Shaping a nanobody against bacterial inositol-1-monophosphatase

This site on bacterial inositol-1-monophosphatase posed a mixed chemical problem. Leucine, isoleucine and phenylalanine side chains formed a nonpolar patch, bordered by acidic loops, exposed backbone and a lysine-bearing helix. A binder had to cover the greasy part while compensating nearby polar groups for the water they lost.

Target sequence: MNLMEFAIKIAKEAGELTIKEAEKGFKISKKGPRDLVTNADKASEKLIKSAIKKAFPDHGILAEESENDLKEIAKKDFIWIIDPIDGTTNYAHGIPNYSISIAVFATTYSESSKNFEYKGGELIAGVVHAPRLNETFYAAKDQGAFLNGKKIQVSTTKTLQDSVVATGFPYENKEEALPYFEKIVSRAQGIRRFGSAALDLCYLAAGRFDAFWELGLQPWDIAAGALIVQEAGGHLTDLNGAELDLFSKEILASNKHTHQEMIDTLNI

Starting nanobody sequence: QLQLVESGGGLVQAGGSLRLSCTASGSPLYMGWFRQGPGKEREFVAVIKVGSGNTYYVDSVKGRFTISRDNAKNTLYLQMNSLKSEDTAVYYCAARRLFSLGRYYWGKGTRVTVSS

Structure prediction before any mutation:
């Protein structure tokens, strides 16, 4: 079973777990939304980490609910990047727009390829599974992007005026995000704020959205969605068009056609 | 952000040696050298994984070129021995960060000319 197939399997198992955890919360009726989210996040992360540690004991893991030692993680040949629930506010409120996000980053370098297989330091597999929406988005490097087994690609929309653009607001520094929102909402066909960054990136990859921007995201919010966007023919930078890494606090993703207009608009 | 500054290029006779240097301002995962000869595409030369020290070379330079790194100075070296006229190129220092999205950071390049 290759890394992408393994990631899909455990993302679906974690998805089933999140549904069971929500059902427990409804039956008990006395738990608050925060207790439900905390339990589900920890249970989902534990399931995913345990499966990876069993199958790949020498791989590194970067996860939202864990202590992360980046120096030790960087020594591993493969690093799993996990968001056990992306869209926790939605999950806590019974809104189906949430997902499990799993990506694999390869630090290895292979001499066996003139194109340098893995090329040292790149995402090689990613899955975003939305259990309540019954949608599994996935990609492997150079193999394209898929939704439930069907190949997907970004839209061909050329202008912001014709675009549906997605975004989100960070829990902190919301005032920083408001000027960007104002500039885009006055110029785009529409804005969507669904509450799951990983799903927003996947909707871009599927051609449902034409661009996406957000501030204040963490590597696990972006990693799988970023590969899926790239494999679907999309483009990712920071808000100024500069090269992105997963620790950047700004992300702009698009279908390529809208990218420069988004940059220009965000920087008015 | 990664800034890369090359030095050490120049004119050298065939059979001679040069040592290229590249100073990095950040913390790369990989550092390496690419080259672009006259009328050719940019090609891989050598790379080192910073943490492990593992090195990789294109076949045409194995045994002649040695890539190394001085961790204290955050400086990459390429020792080029037994130079041939086909080694004439602009040599680019390159780096990748942990979790970079598949892109290299590039220096501006340093020219190496091998005369016969």
């Amino acid at each position: 079973m290759n890394l992408m197939e393994f990631a899909i399997k455990i993302a679906k198992e974690a998805g089933e777990l999140t549904i069971k955890e929500a059902e427990k919360g409804f039956k008990i009726s006395k738990k608050g939304p925060r207790d439900l989210v905390t339990n589900a996040d920890k249970a989902s992360e534990k399931l995913i980490k345990s499966a990876i540690k069993k199958a790949f004991p020498d791989h590194g893991i970067l996860a939202e609910e864990s202590e992360n030692d980046l120096k030790e993680i960087a020594k591993k040949d493969f690093i799993w990047i996990i968001d056990p629930i992306d869209g926790t506010t939605n999950y806590a409120h019974g809104i189906p727009n949430y997902s499990i996000s799993i990506a694999v980053f390869a630090t290895t370098y292979s001499e066996s390829s003139k194109n340098f297989e893995y090329k040292g330091g790149e995402l090689i597999a990613g899955v975003v599974h939305a259990p309540r929406l019954n949608e599994t988005f996935y990609a492997a490097k150079d193999q394209g992007a898929f939704l439930n087994g069907k190949k997907i690609q970004v839209s061909t929309t050329k202008t912001l005026q014709d675009s549906v653009v997605a975004t989100g607001f960070p829990y902190e520094n919301k005032e920083e995000a408001l000027p960007y929102f104002e500039k885009i909402v006055s110029r785009a066909q529409g804005i969507r704020r669904f509450g799951s960054a990983a799903l927003d990136l996947c909707y871009l990859a599927a051609g449902r959205f034409d661009a996406f921007w957000e501030l204040g995201l963490q590597p696990w919010d972006i990693a799988a969605g970023a590969l899926i966007v790239q494999e679907a023919g999309g483009h990712l930078t920071d808000l100024n068009g500069a090269e992105l890494d997963l620790f950047s606090k700004e992300i702009l993703a698009s279908n390529k056609h809208t990218h420069q207009e988004m940059i220009d608009t965000l920087n008015i | 952000q990664l800034q890369l500054v090359e030095s050490g290029g120049g004119l050298v006779q065939a059979g001679g040696s040069l040592r290229l240097s590249c100073t990095a301002s950040g913390s790369p995962l990989y550092m390496g050298w690419f080259r672009q000869g006259p009328g050719k595409e940019r090609e891989f030369v050598a790379v080192i994984k910073v943490g492990s020290g593992n090195t990789y070379y294109v076949d045409s330079v194995k045994g002649r070129f040695t890539i190394s790194r001085d961790n204290a100075k955050n400086t990459l070296y390429l020792q080029m021995n037994s130079l041939k006229s086909e080694d004439t190129a602009v040599y680019y220092c390159a780096a990748r960060r942990l979790f970079s999205l598949g892109r290299y950071y590039w220096g501006k390049g340093t020219r190496v000319t091998v005369s016969s």

All structures and binding effects here were computationally predicted, and none was measured at the bench. Numbering runs sequentially along each chain, not by an antibody scheme.

At the start, the binder's third variable loop, CDR3, covered the patch with Leu98, Phe99 and Leu101. Its Phe99 lay against target Leu62, Ile79, Ile81, Phe105, Leu246 and Phe247, and shared a main-chain hydrogen bond with Leu246. CDR1 rested on target Thr107, while CDR2 reached target Asp77. Each variant was built on the working design, the best up to that point.

The CDR3 mutation p.Tyr104Phe left predicted binding about the same. The tyrosine had only grazed target Lys119 and Glu243, whereas phenylalanine leaned on target Tyr118. Meanwhile binder Leu101 lost its contacts with target Ala226 and Gln230, so gain and loss may have cancelled. The starting sequence remained the working design.

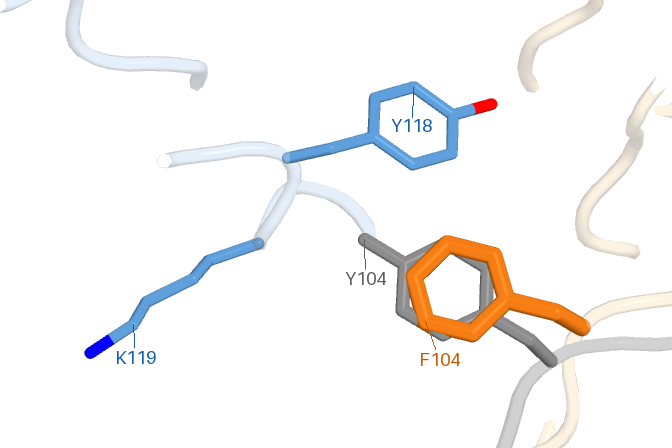
The p.Tyr104Phe site, with the old side chain in gray, the new in orange, and target Tyr118 and Lys119 in blue. Here and below, any dashes link polar atoms that lie close in one sampled model; the text goes by what most predictions agree on, which may be fewer bonds.

With p.Arg97Gly + p.Leu98Pro + p.Phe99Leu + p.Arg103Lys, all in CDR3, the modelled interaction got weaker. Binder Arg97 had paired with target Asp245, Leu98 had touched target Ala74 and Phe105, and Arg103 had lain against target Glu243. The variant could not be placed reliably and was dropped. Losing a salt bridge and the Phe99 ring, or reshaping the loop with glycine and proline, could each have contributed.

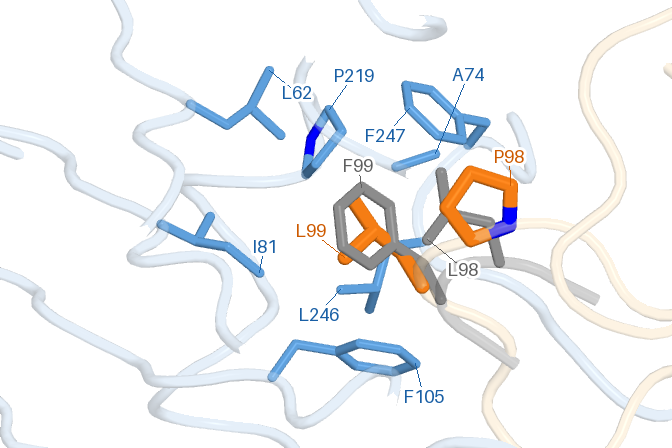
Mutations p.Phe99Leu and p.Leu98Pro with target Leu62, Ala74, Ile81, Phe105, Leu246 and Phe247.

On its own, p.Leu101Asn was predicted to be very harmful. This CDR3 leucine had nestled among target Leu123, Ala226, Leu244 and Leu246, and no trustworthy arrangement emerged without it. Asparagine is similar in size but polar, so the likely cost was putting an amide among nonpolar groups. Leucine stayed.

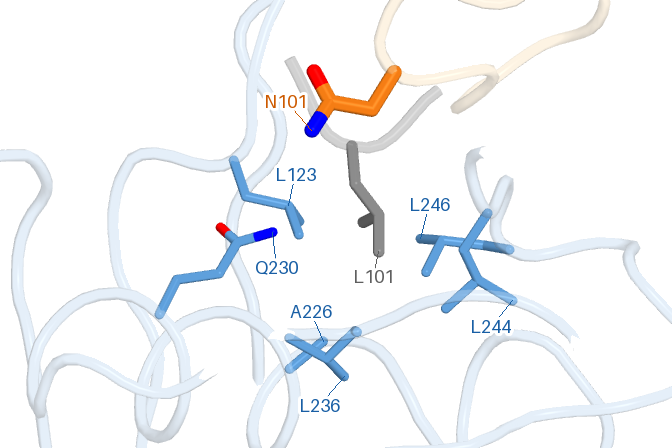
Mutation p.Leu101Asn among target Leu123, Ala226, Gln230, Leu244 and Leu246.

At the base of CDR3, p.Arg96Gln made predicted binding stronger and entered the working design. Arginine had formed a salt bridge with target Glu122 and hydrogen bonds to the backbone of Gly120 and Gly121. Glutamine kept the Gly120 bond and settled against target Lys119, while binder Leu101 lost touch with target Ala226 and Gln230. The contacts alone did not explain the gain, though a shorter, neutral donor may have suited this loop.

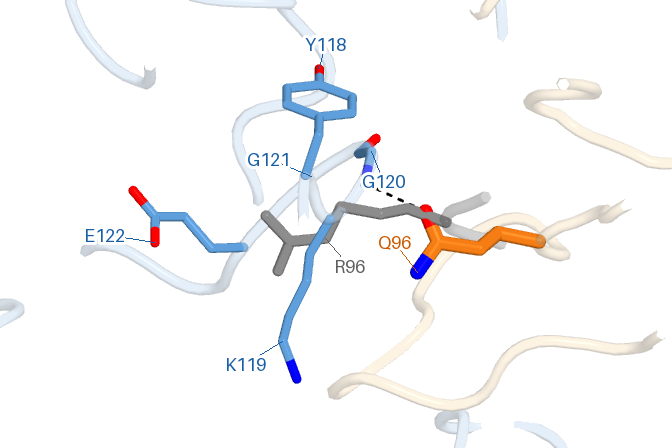
Mutation p.Arg96Gln beside the target stretch from Tyr118 to Glu122.

Predicted binding was far weaker for p.Leu29Phe + p.Tyr30Glu + p.Leu98Gly + p.Tyr104Leu, spanning CDR1 and CDR3. Both binder leucines had touched target Ala74, and both tyrosines had touched target Tyr118. The new contacts were too uncertain to read, but stripping away the Leu98 side chain and adding an acid near an acidic surface were plausible liabilities. None of the mutations was kept.

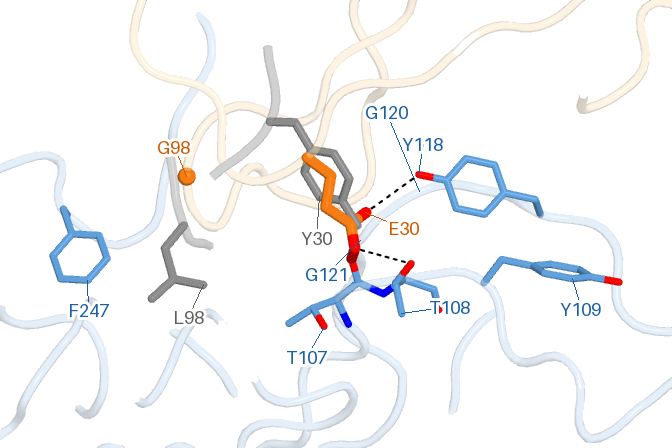
Mutations p.Tyr30Glu and p.Leu98Gly with target Thr107, Tyr109, Tyr118, Gly120 and Phe247.

The variant p.Tyr30Ala + p.Arg97Leu + p.Phe99Met + p.Leu101Met made the modelled interaction much weaker and was set aside. Binder Arg97 had by now been resting on target Phe247, and Leu101 on target Leu123, Leu244 and Leu246. No dependable geometry was obtained. Flexible methionines may have fitted the patch poorly, although removing the binder's Tyr30 ring confounded that reading.

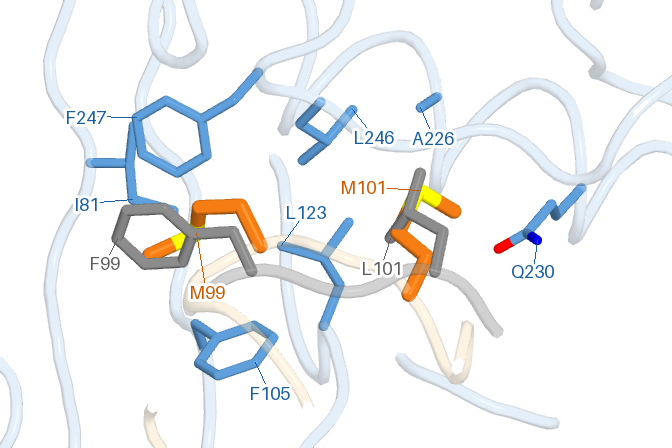
Mutations p.Phe99Met and p.Leu101Met with target Ile81, Phe105, Leu123, Leu246 and Phe247.

The combination p.Lys49Arg + p.Phe99Met + p.Leu101Ile was predicted to be severely harmful and was discarded. Binder Lys49, in CDR2, had bridged to target Asp77 and hydrogen-bonded to Thr107. Charge and hydrophobicity were broadly conserved, yet the nanobody found no convincing placement, suggesting that side-chain shape mattered at one or more of these positions.

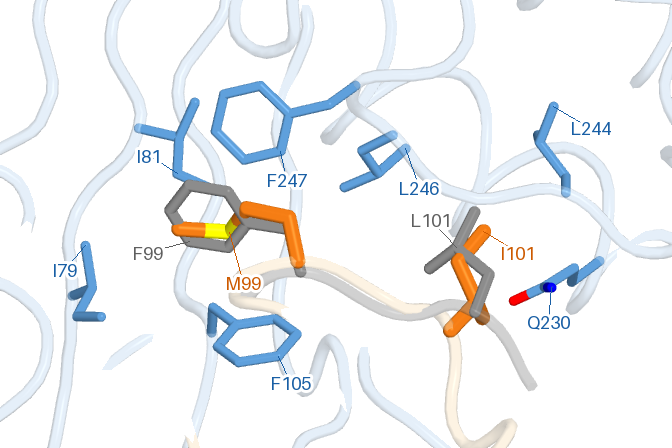
Mutations p.Phe99Met and p.Leu101Ile with target Ile79, Ile81, Phe105, Leu244, Leu246 and Phe247.

In CDR2, p.Gly51Ala was predicted to be harmless but brought no clear benefit. Glycine had no consistent partner, and the added methyl reached target Lys75 on the helix. So small a contact apparently counted for little, and the working design was unchanged.

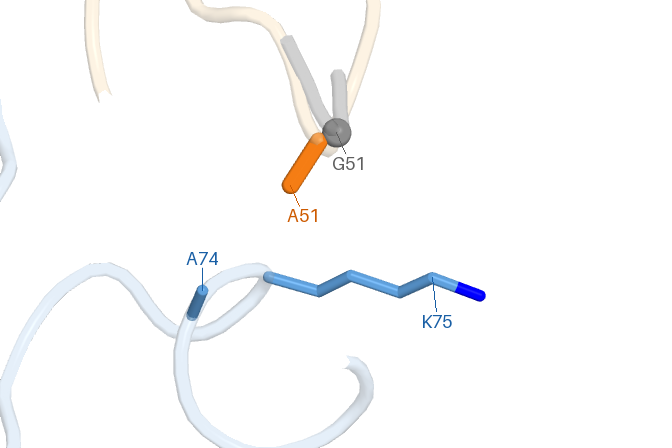
Mutation p.Gly51Ala beside target Ala74 and Lys75.

After p.Tyr30Asn in CDR1, predicted binding was weaker. Asparagine preserved the hydrogen bond to the backbone of target Thr107 but gave up the ring's packing against Tyr109, Tyr118 and Gly120. Other bonds to the target backbone rearranged: binder Lys49 gained Lys75 and Lys76, binder Gln96 switched from Gly120 to Gly121, and binder Tyr104 lost its bond to Tyr118. The missing aromatic surface probably outweighed the additions, and tyrosine stayed.

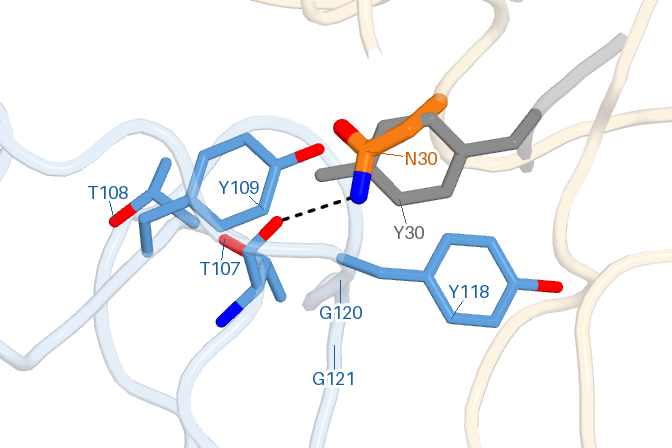
Mutation p.Tyr30Asn with target Thr107, Tyr109, Tyr118, Gly120 and Gly121.

With p.Val47Phe + p.Phe99Gln + p.Arg103Tyr, the modelled interaction got far weaker. The binder's framework Val47 had touched target Tyr118, and its Arg103 had hydrogen-bonded to target Glu243, Leu244 and Ser248. The variant gave no credible complex and was rejected. A polar glutamine facing the hydrophobic patch was the obvious suspect, but it was not tested alone.

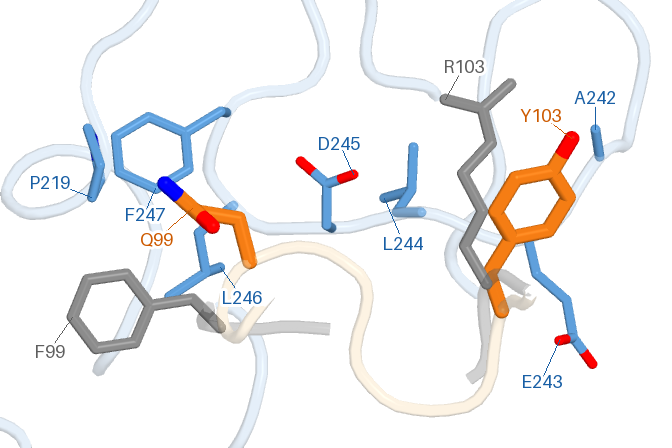
Mutations p.Phe99Gln and p.Arg103Tyr, superimposed on the earlier design's pose, with target Pro219 and Ala242 through Phe247.

The set p.Tyr30Asn + p.Lys49Asn + p.Gly51Ala + p.Asn54Lys was predicted to be helpful and became the working design. The salt bridge to target Asp77 passed from binder position 49 to the previously unengaged position 54. Binder Asn49 instead bonded to the backbone of target Ala74 and touched Thr108, while binder Asn30 held the Thr107 backbone. Along the helix, binder Ala51 met target Ala74 and Lys75, and binder Ser52 also reached Lys75. Binder Leu29 gained target Phe105, though Leu98 loosened from target Ala74. Since the mutations at 30 and 51 had not helped singly, the gain presumably came from those at 49 and 54 or from cooperation within the set.

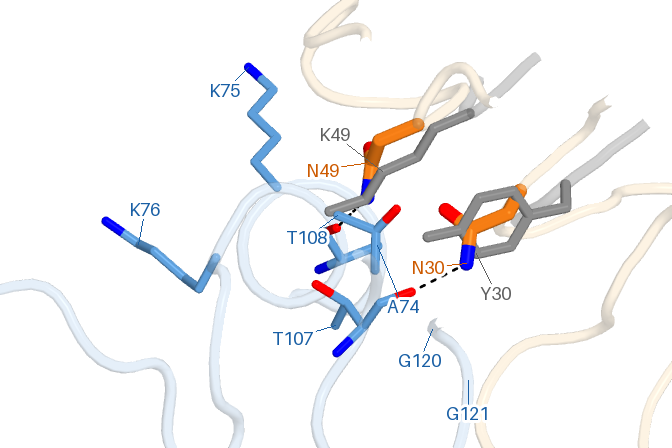
Mutations p.Tyr30Asn and p.Lys49Asn with target Ala74, Lys75, Thr107 and Thr108.

For p.Val47Ser + p.Ser52Asp + p.Ser100Ile, predicted binding was much weaker, and the variant was abandoned. In the binder, Val47 had no stable partner by then, Ser52 lay on target Lys75, and Ser100 only brushed target Phe105, Gly121, Leu244 and Asp245. These light contacts explained little, and the new geometry was unreliable. A branched isoleucine between binder Phe99 and Leu101 might have crowded CDR3.

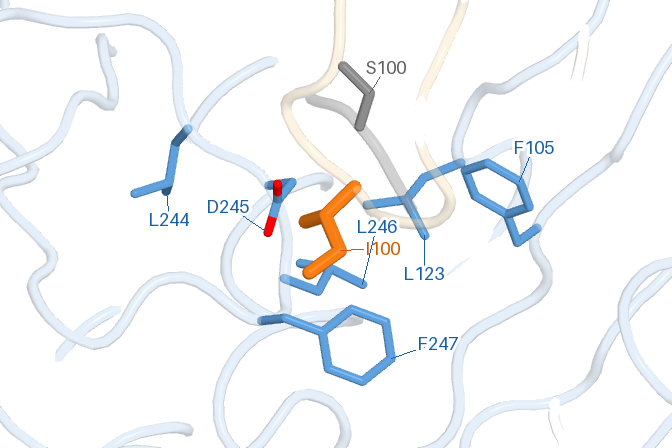
Mutation p.Ser100Ile, overlaid on the earlier design's pose, with target Phe105, Leu123 and Leu244 through Phe247.

The modelled interaction got stronger with p.Pro28Ala + p.Tyr56Asn + p.Tyr104Phe, and all three were carried forward. Binder position 28 in CDR1 made no lasting contact either way. Just beyond CDR2, Asn56 kept the hydrogen bond to the backbone of target Tyr109 while shedding the ring's contacts with Tyr109 and Ser110. Binder position 104 exchanged a bond to the backbone of target Lys119 for packing against Tyr109. Binder Asn30 also engaged target Thr108 and Tyr109, although Leu101 lost target Leu123 and a main-chain bond to Leu244. A closer fit around target Tyr109 was a reasonable explanation, without credit to any single mutation.

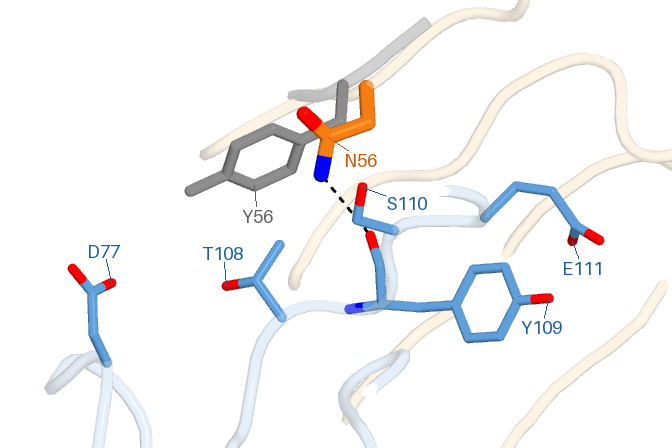
Mutation p.Tyr56Asn with target Asp77 and Thr108 through Glu111.

Across CDR2 and CDR3, p.Ser52Pro + p.Lys54Arg + p.Leu98Ile + p.Phe99Tyr was predicted to be very harmful and was not retained. Binder Arg54 still paired with target Asp77, but Pro52, Ile98 and Tyr99 lost target Lys75, Leu70 and Ile81, respectively. The nanobody shifted, bringing its Phe44 onto target Phe116 and pulling its Asn30 off target Thr108 and Tyr109. A hydroxyl in the nonpolar patch may have driven that movement, as might the proline or the altered branching.

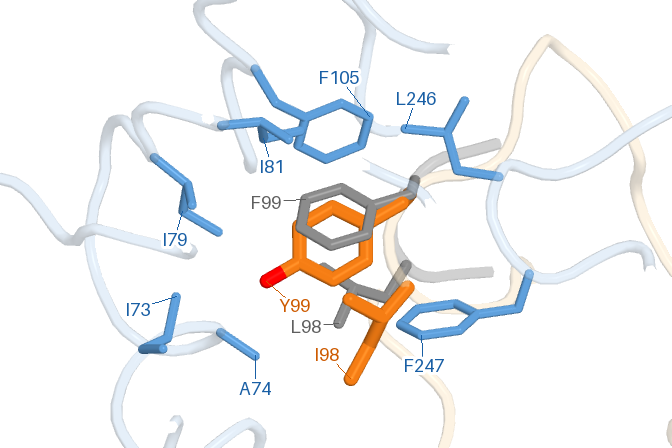
Mutations p.Phe99Tyr and p.Leu98Ile with target Ala74, Ile79, Ile81, Phe105, Leu246 and Phe247.

The best design overall carried p.Pro28Ala + p.Tyr30Asn + p.Lys49Asn + p.Gly51Ala + p.Asn54Lys + p.Tyr56Asn + p.Arg96Gln + p.Tyr104Phe. Its predicted binding was far stronger than at the start, and its interface was modelled with confidence.

Final sequence: QLQLVESGGGLVQAGGSLRLSCTASGSALNMGWFRQGPGKEREFVAVINVASGKTNYVDSVKGRFTISRDNAKNTLYLQMNSLKSEDTAVYYCAAQRLFSLGRFYWGKGTRVTVSS

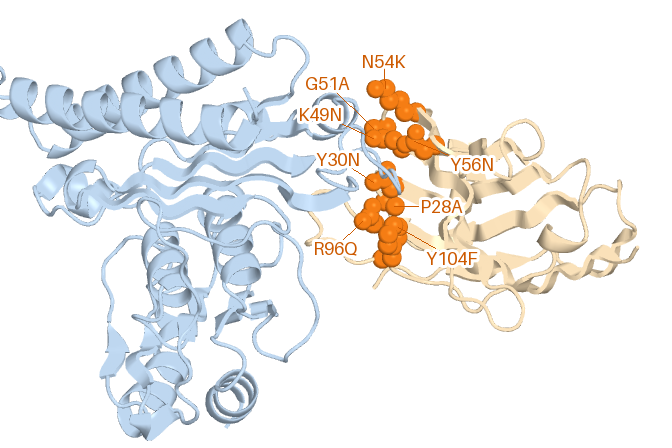
The whole final complex, with the target pale blue, the binder pale orange and side chains that differ from the start as orange spheres.

For this target, the predictions favored a hydrophobic CDR3 core of binder Leu98, Phe99 and Leu101, with a small serine at 100. Only Leu101 was probed alone, but every variant replacing Leu98 or Phe99 had weaker predicted binding, even with similar side chains. Around that core, they favored neutral amides at binder positions 30, 49, 56 and 96 to hydrogen-bond with the target's loops, small residues at 51 and 52 against the helix, a lysine at 54 for target Asp77, and a phenylalanine at 104 against target Tyr109. These peripheral choices depended on context, since Asn30, Ala51 and Phe104 were gained only in company. The predictions argued against polar groups in the nonpolar patch, against reshaping the CDR3 tip, and against removing the ring at binder position 30 without accompanying changes.